# Shaping a nanobody against a GMP phosphodiesterase delta subunit domain

The starting design is a 125-residue nanobody that sits on its target mainly through CDR3, its third binding loop. The target is a GMP phosphodiesterase delta subunit domain-containing protein from Ecdysozoa.

Starting design: QVQLVETGGGLVQTGGSLRLSCKASGRTFGINLMGWFRQAPGKERDFVAKIRGSDDRTTYADSVKGRFTISRDNASNMVYLLMNNLKPEDTAVYYCAARQRFPFLGGMSSSTVYWGQGTQVTVSS

Target: MSVVGKKLSSSIAAQGADTEGPSPTTPTAATGGTSVQSTVTPDYVLQLNKITDDYLCTPDANIYEIDFTRFKIRDLESGAVLFEIAKPSLSDITHTAGSDTKAKDSVASTTNDEPAGAPSAATTTTTGTEDTEETFEPNAGRYVRYQFTPQFLKLKTVGATVEFTVGSKSVKNFRMIERHFFKDRLLKTFDFEFGYCIPFSKNTCEHIYEFPTIPPDLVNEMIQHPFETRSDSFYFVDGCLVMHNKADYAYNGGL

Modelled complex:
């Protein structure tokens, strides 16, 4: 069920300063993400009719230093934790003492097949993907390939808990829009709001993914065509695109 | 998290051989790259060899090509450095390194890097 349910908005950010509402501008809509260097806005990505060909921003667009550190997925119907992963802190690494990072692989697996992580306005073959895989430097990746079983498509509601830190700048109107396609068919749009984050804060929130009922014929098509289910995830701060991640999905149990 | 423990260092004569071992323990899921670095006194830590977890592709520093061989045993979470034809300039503290990848939902991933405590290799004339 990478065919994900409807969006939920939750206000989990710390209270405090005045929160500006979103201020969407209406840029020229474009197909496939090859548009002129117009401002990429929430309204622009909500109007896309396919997965973009390229990333719409560079990794340098993350001027807020937003860094995700923990992720947990649970089946809300049963309460079972399906997947949990956390990266260790630097203090844990320097002590060489074990800190358990619990990851349950029953729902997802990942591969090292990553597309080039080119900047949206630049080419592209200086990609971080191979350099990322071949260097001993910590970094953020922008692409994941998931391998699920067909049973994943039977889930109804999934809670995704994320933990992240922010840098020295306050984060206003933090919002994620995620669009799922099978081939050229839009399956679902998720539109989650994180709200406001104060500088140097650690934040935890849960997003609820309600999976729609997918016609049985389409479910079978998705199982039979691995990695043709794809997603774009767009992260905005105050209406400005700061991160863009891509994924593709198989539901055939790994073969 | 992951802990790396190196063994097999010691004193050896010029032209001799030594085999270093590194055991990774703890939460080893997602380790996709392991390797060896070395640091001579007063110098920066230098790359020696690495092995990619997905396909065992190996890469060596030019100074050790043809003399050193990196290998691994995935079942035991071990990586090895076989060092042949040792020279005095190979004298250093040798460190094991591992890179672990953390896949998150929505196409996001990140990584971290672990280092062992190091093992001394001394090559005498």
């Amino acid at each position: 069920m990478s065919v994900v349910g409807k969006k939920l908005s939750s206000s989990i950010a710390a209270q405090g300063a005045d929160t500006e509402g979103p201020s969407p501008t209406t840029p020229t809509a474009a197909t496939g993400g090859t548009s002129v260097q117009s401002t990429v806005t929430p309204d622009y990505v909500l109007q896309l009719n396919k997965i973009t060909d390229d990333y719409l921003c560079t990794p340098d667009a993350n001027i807020y230093e937003i860094d995700f550190t923990r992720f947990k997925i649970r089946d809300l119907e049963s309460g079972a934790v399906l997947f949990e992963i956390a990266k260790p802190s630097l203090s844990d690494i320097t002590h060489t003492a074990g800190s358990d990072t619990k990851a349950k692989d029953s729902v997802a697996s990942t591969t090292n097949d990553e597309p080039a992580g080119a900047p949206s306005a630049a080419t592209t073959t200086t990609t971080g993907t191979e350099d990322t895989e071949e260097t001993f430097e910590p970094n953020a990746g922008r692409y994941v390939r998931y391998q699920f079983t067909p049973q994943f498509l039977k889930l109804k509601t999934v809670g995704a808990t994320v933990e992240f830190t922010v840098g020295s700048k306050s984060v206003k109107n933090f919002r994620m829009i995620e669009r799922h396609f099978f081939k050229d068919r839009l399956l679902k749009t998720f539109d989650f709001e994180f709200g406001y984050c104060i500088p140097f804060s650690k934040n935890t929130c849960e997003h609820i993914y309600e999976f729609p009922t997918i016609p049985p014929d389409l479910v079978n098509e998705m199982i039979q065509h691995p990695f043709e289910t794809r997603s774009d995830s767009f992260y905005f701060v105050d209406g400005c695109l700061v991160m863009h991640n891509k994924a593709d999905y198989a539901y055939n149990g790994g073969l | 998290q992951v802990q790396l423990v190196e063994t097999g260092g010691g004193l050896v004569q010029t032209g001799g051989s030594l085999r270093l071992s590194c055991k990774a323990s703890g939460r080893t899921f997602g380790i996709n790259l392991m390797g060896w670095f070395r640091q001579a006194p007063g110098k920066e830590r230098d790359f020696v060899a690495k092995i990619r977890g997905s396909d065992d592709r190996t890469t060596y520093a030019d100074s050790v090509k043809g003399r050193f061989t990196i290998s691994r045993d995935n079942a035991s979470n071990m990586v090895y450095l076989l060092m042949n034809n040792l020279k005095p300039e190979d004298t250093a503290v040798y460190y094991c390194a591992a890179r672990q990848r953390f896949p998150f939902l929505g196409g996001m991933s990140s990584s971290t890097v672990y280092w062992g405590q190091g093992t001394q290799v001394t090559v005498s004339s």

Numbering is sequential along each chain, not by an antibody scheme. All structures, gains and losses described here are computational estimates rather than measurements.

Binder F102, F104 and L105 cover a largely hydrophobic surface that includes target F68, F71, I85 and Y209. Binder G107, S109 and S111 make backbone-to-backbone hydrogen bonds with target Y143, G141 and N139, respectively. Target F136 nestles among binder L33, F37, K50, A97 and V113.

## Trial 1

Q: Does S111->T make this nanobody a weaker binder?

A: Yes, a far weaker one is predicted. In CDR3, S111 hydrogen-bonds to both the backbone and side chain of target N139. With threonine, the binder has no reliable placement. The added methyl group may crowd this close polar fit.

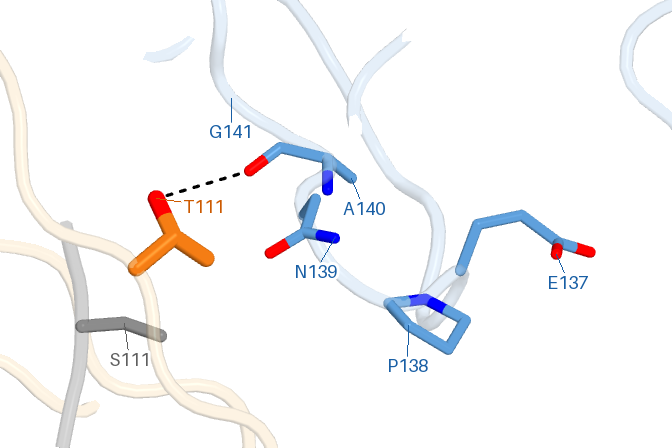
S111->T beside target N139 and A140, with the old side chain gray, the new one orange and target residues blue. Here and below, any dashes link polar atoms that lie close in one sampled model; the description keeps to bonds found in a majority of the models.

## Trial 2

Q: Is complex formation favoured or disfavoured by S109->K with S110->P?

A: Strongly disfavoured, in the prediction. In CDR3, S109 pairs with the backbone of target G141, while S110 only brushes the target. The variant finds no convincing fit. Lysine's bulk or proline's rigidity could disturb the pairing, but their effects cannot be separated.

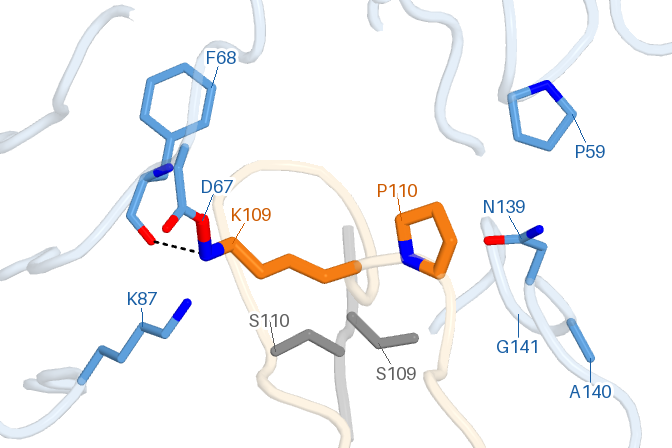
S109->K and S110->P near target F68, K87 and G141.

## Trial 3

Q: How do F29->M and G107->D rate as changes to binding?

A: Very harmful, by the computed estimate. F29 in CDR1 rests against target I85, and the backbone of G107 in CDR3 bonds to target Y143 and Y146. Afterwards, the binder's position is uncertain. Aspartate may force a charged side chain into a tight space, though losing the aromatic ring could also matter.

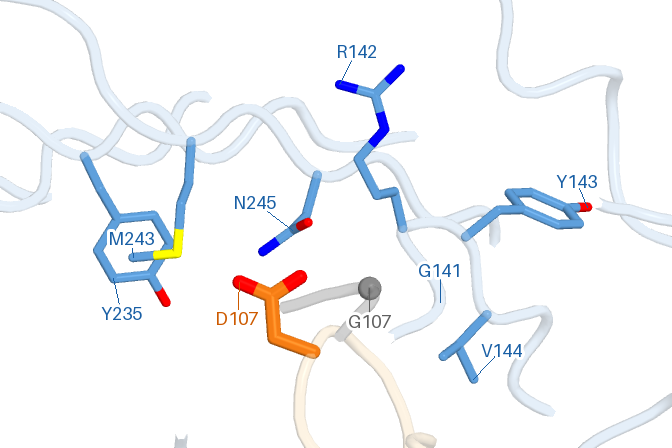
G107->D overlaid on the earlier pose, near target R142, Y143 and V144.

## Trial 4

Q: Would R52->K, F102->I and M108->Y make binding worse or better?

A: Much worse, as modelled. R52 in CDR2 forms a salt bridge with target E134. In CDR3, F102 lies along target I85 to P88, and M108 touches target F68, Y235 and N245. No dependable complex emerges for the variant. Lysine's shorter reach, isoleucine's smaller surface and tyrosine's bulk are all possible causes.

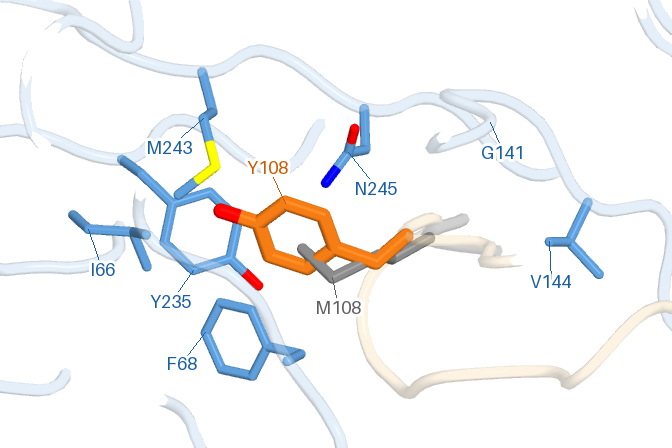
M108->Y overlaid on the earlier pose, near target F68, Y235 and N245.

## Trial 5

Q: Is binding better after M108->S, or not?

A: Better, yes, according to the prediction. Serine keeps this CDR3 position against target F68 but gives up methionine's packing with target Y235 and N245. The binder shifts, bringing its R27 against target E114 and its R99 and R101 into salt bridges with target E133. A smaller, polar side chain may let it settle more comfortably. The change carries forward into the best design so far.

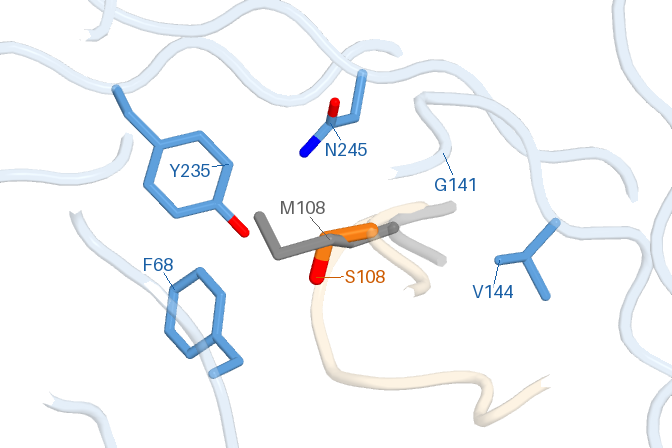
M108->S among target F68, Y235 and N245.

## Trial 6

Q: Were the binder to carry A98->S, R101->L and G107->F, how would it fare against the best design so far?

A: It is expected to fare far worse. Within CDR3, A98 grazes target F136, R101 bonds to target T126 and E133, and G107 bonds to target Y143 and Y146. The variant cannot be placed with confidence. Leucine cannot keep arginine's salt bridge and phenylalanine may obstruct the backbone's approach, but neither change is isolated.

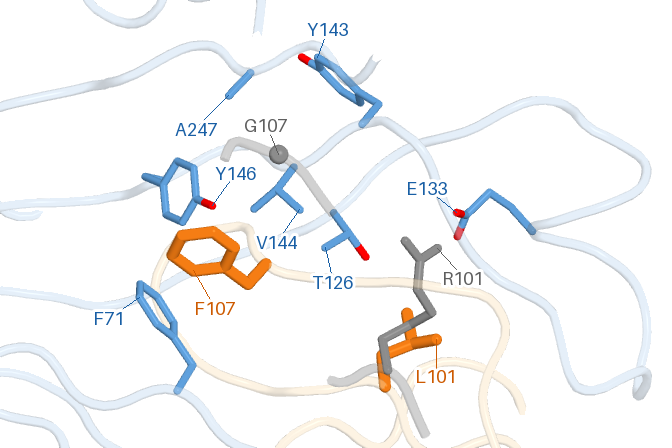
G107->F and R101->L overlaid on the earlier pose, near target T126, E133 and Y143.

## Trial 7

Q: Do R27->T, F29->L and L33->G weaken binding?

A: Yes, predicted binding falls sharply. In CDR1, R27 forms a salt bridge with target E114, F29 skims target T124, and L33 lies against target E134, T135 and F136. No clear binding arrangement remains. Losing arginine's charge or leucine's hydrophobic cover could explain this.

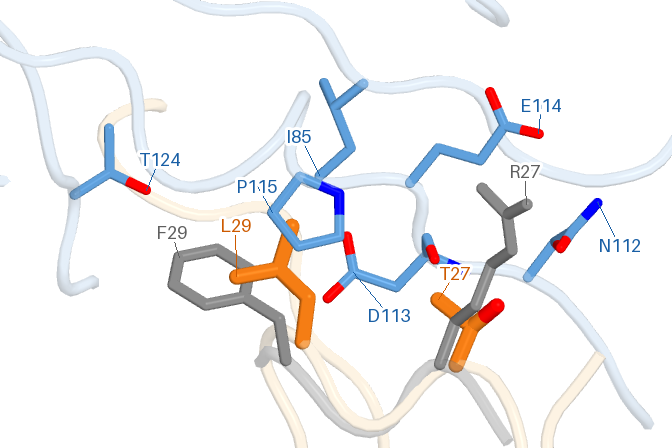
F29->L and R27->T overlaid on the earlier pose, near target D113, E114 and T124.

## Trial 8

Q: Do R99->K, P103->A and G106->S favour or disfavour complex formation?

A: They favour it, as computed. All three lie in CDR3. K99 keeps a hydrogen bond to target N139 and trades arginine's salt bridge with target E133 for bonds to the backbone of target T135 and E137. A103 retains proline's packing with target V144, but not with I85 or T124. Where G106 bonds to target S233, S106 bonds through its backbone to target Y146 and N245 and through its hydroxyl to target E178.

The binder shifts and its R101 gains bonds to target N139, while its R27, N32 and R52 lose contacts with target E114, E133 and E134, respectively. The new hydrogen bonds may outweigh those losses, although no single change can take the credit. All three carry forward.

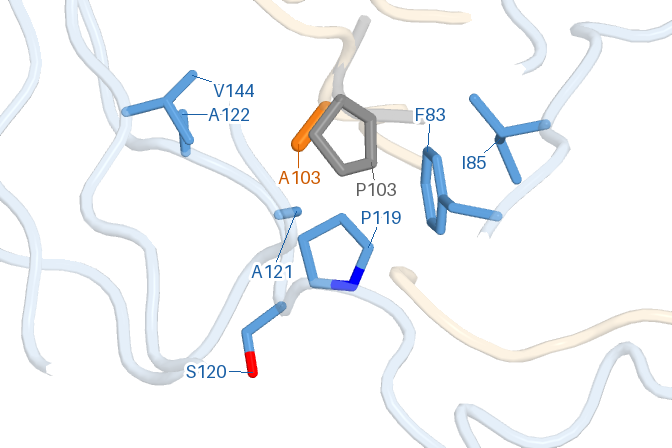
P103->A near target F83, I85 and V144.

## Trial 9

Q: How would you rate G30->L with T112->N for binding?

A: Very harmful, the prediction suggests. G30 in CDR1 has no lasting target contact, while T112 in CDR3 leans on target I93. The variant has no trustworthy fit. Asparagine may suit that hydrophobic neighbour poorly, or leucine may restrict a loop shape that glycine allows.

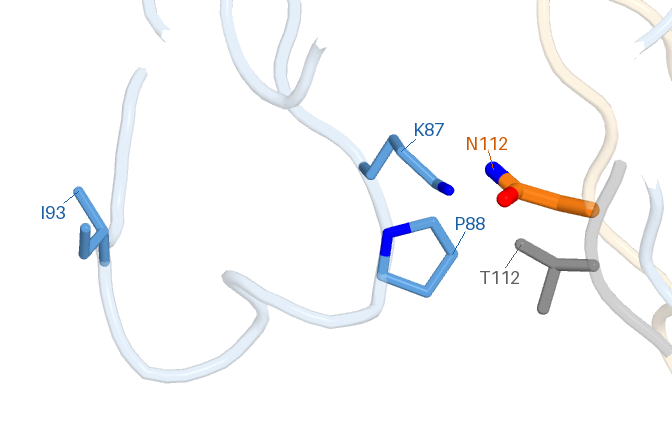
T112->N near target K87, P88 and I93.

## Trial 10

Q: Hypothetically, would S106->T, G107->A and V113->F make binding worse or better?

A: Far worse, by the computed result. In CDR3, S106 and G107 share a hydrogen-bond network involving target Y143, Y146, E178 and N245, and V113 sits against target F136 to P138. The modelled complex becomes unreliable. Each change adds bulk at an existing contact, so crowding is plausible.

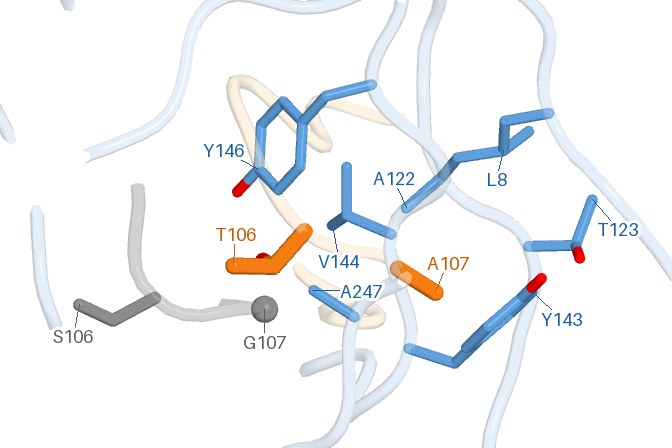
S106->T and G107->A overlaid on the earlier pose, near target Y143, V144 and Y146.

## Trial 11

Q: After S108->N and T112->V, is binding better or not?

A: Yes, it is predicted to be better. In CDR3, S108 by now touches the target only lightly, whereas N108 packs against target F68 and hydrogen-bonds to target Y235 and N245. V112 keeps threonine's contact with target I93 and adds target K87 and P88. Elsewhere, binder R52 regains its salt bridge with target E134, and binder R27 and K99 bond to target T110 and T132, respectively.

Asparagine seems to reach polar partners beyond serine's range, while valine offers a more hydrophobic surface. Either or both may help, and both carry forward.

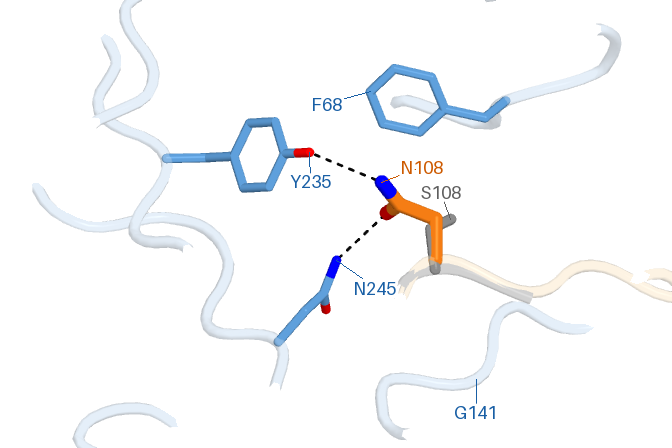
S108->N among target F68, Y235 and N245.

## Trial 12

Q: With F29->S, R52->Y and G107->I, how would the binder compare with the best design so far?

A: It is expected to bind far less well. Beforehand, F29 in CDR1 touches target E114, R52 in CDR2 pairs with target E134, and G107 in CDR3 bonds to target Y143 and Y146. Afterwards, no placement is convincing. Lost packing, lost charge and a branched side chain in place of glycine may each contribute.

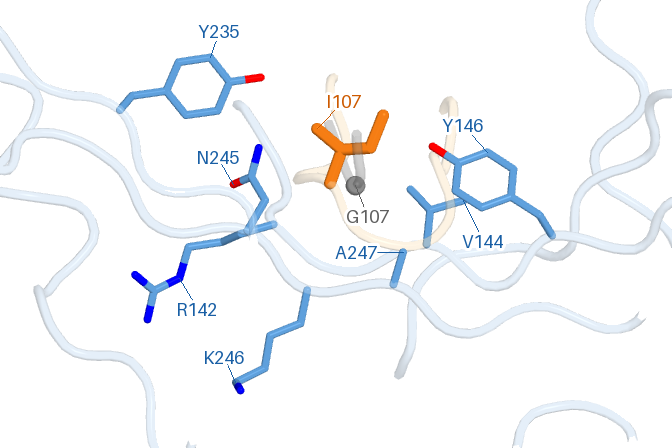
G107->I overlaid on the earlier pose, near target V144, Y146 and N245.

## Trial 13

Q: Might L33->S and Y114->F make this a weaker binder?

A: Yes, much weaker in the prediction. L33 in CDR1 covers target T135 and F136, and Y114 in CDR3 rests on target P88 and I93. How the variant would sit is unclear. Serine probably covers the target's aromatic ring poorly, though removing tyrosine's hydroxyl could also matter.

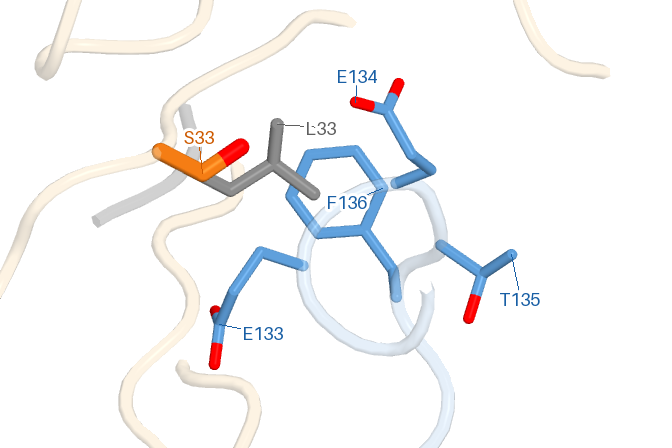
L33->S overlaid on the earlier pose, near target T135 and F136.

## Trial 14

Q: Is the complex favoured or disfavoured by G35->P, A103->L and N108->W?

A: Heavily disfavoured, as modelled. G35 in CDR1 just reaches target F136. In CDR3, A103 touches target T124 and V144, and N108 bonds to target Y235 and N245. The variant yields no reliable arrangement. Proline could distort the backbone, and leucine or tryptophan could overfill their sites.

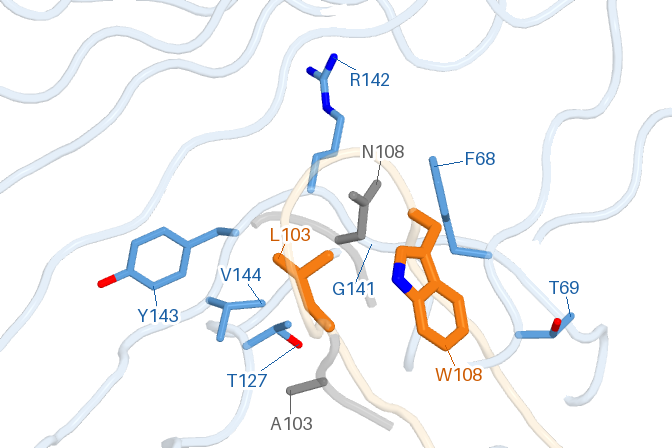
N108->W and A103->L overlaid on the earlier pose, near target F68, Y143 and V144.

## The resulting design

The best design overall comes from trial 11 and is predicted to bind far better than the start, with a confidently modelled interface. It carries R99->K, P103->A, G106->S, M108->N and T112->V.

Final sequence: QVQLVETGGGLVQTGGSLRLSCKASGRTFGINLMGWFRQAPGKERDFVAKIRGSDDRTTYADSVKGRFTISRDNASNMVYLLMNNLKPEDTAVYYCAAKQRFAFLSGNSSSVVYWGQGTQVTVSS

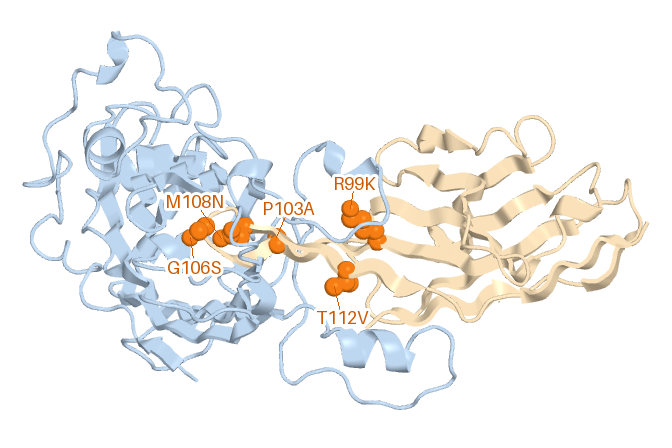
The whole final complex, with the target pale blue, the binder pale orange and side chains that differ from the start as orange spheres.

## What this target wants from a binder

The predictions favour hydrophobic anchors around a compact, polar stretch of CDR3. Binder F102, F104 and L105 cover the surface around target F71 and I85. Binder L33, F37 and V113 surround target F136, and binder V112 and Y114 meet target P88 and I93.

Between these anchors, binder S106, G107, N108, S109 and S111 supply close hydrogen bonds. A modest polar side chain is favoured at binder position 108, and serine over threonine at 111. Positive side chains suit the acidic region nearby: binder R52 and R101 pair with target E134 and E133, while binder K99 bonds to the neighbouring target backbone.

The predictions argue against bulky residues along binder positions 106 to 111, shrinking L33, or replacing R52 or G107. Most of these warnings rest on changes made in groups, so the individual causes remain inferences.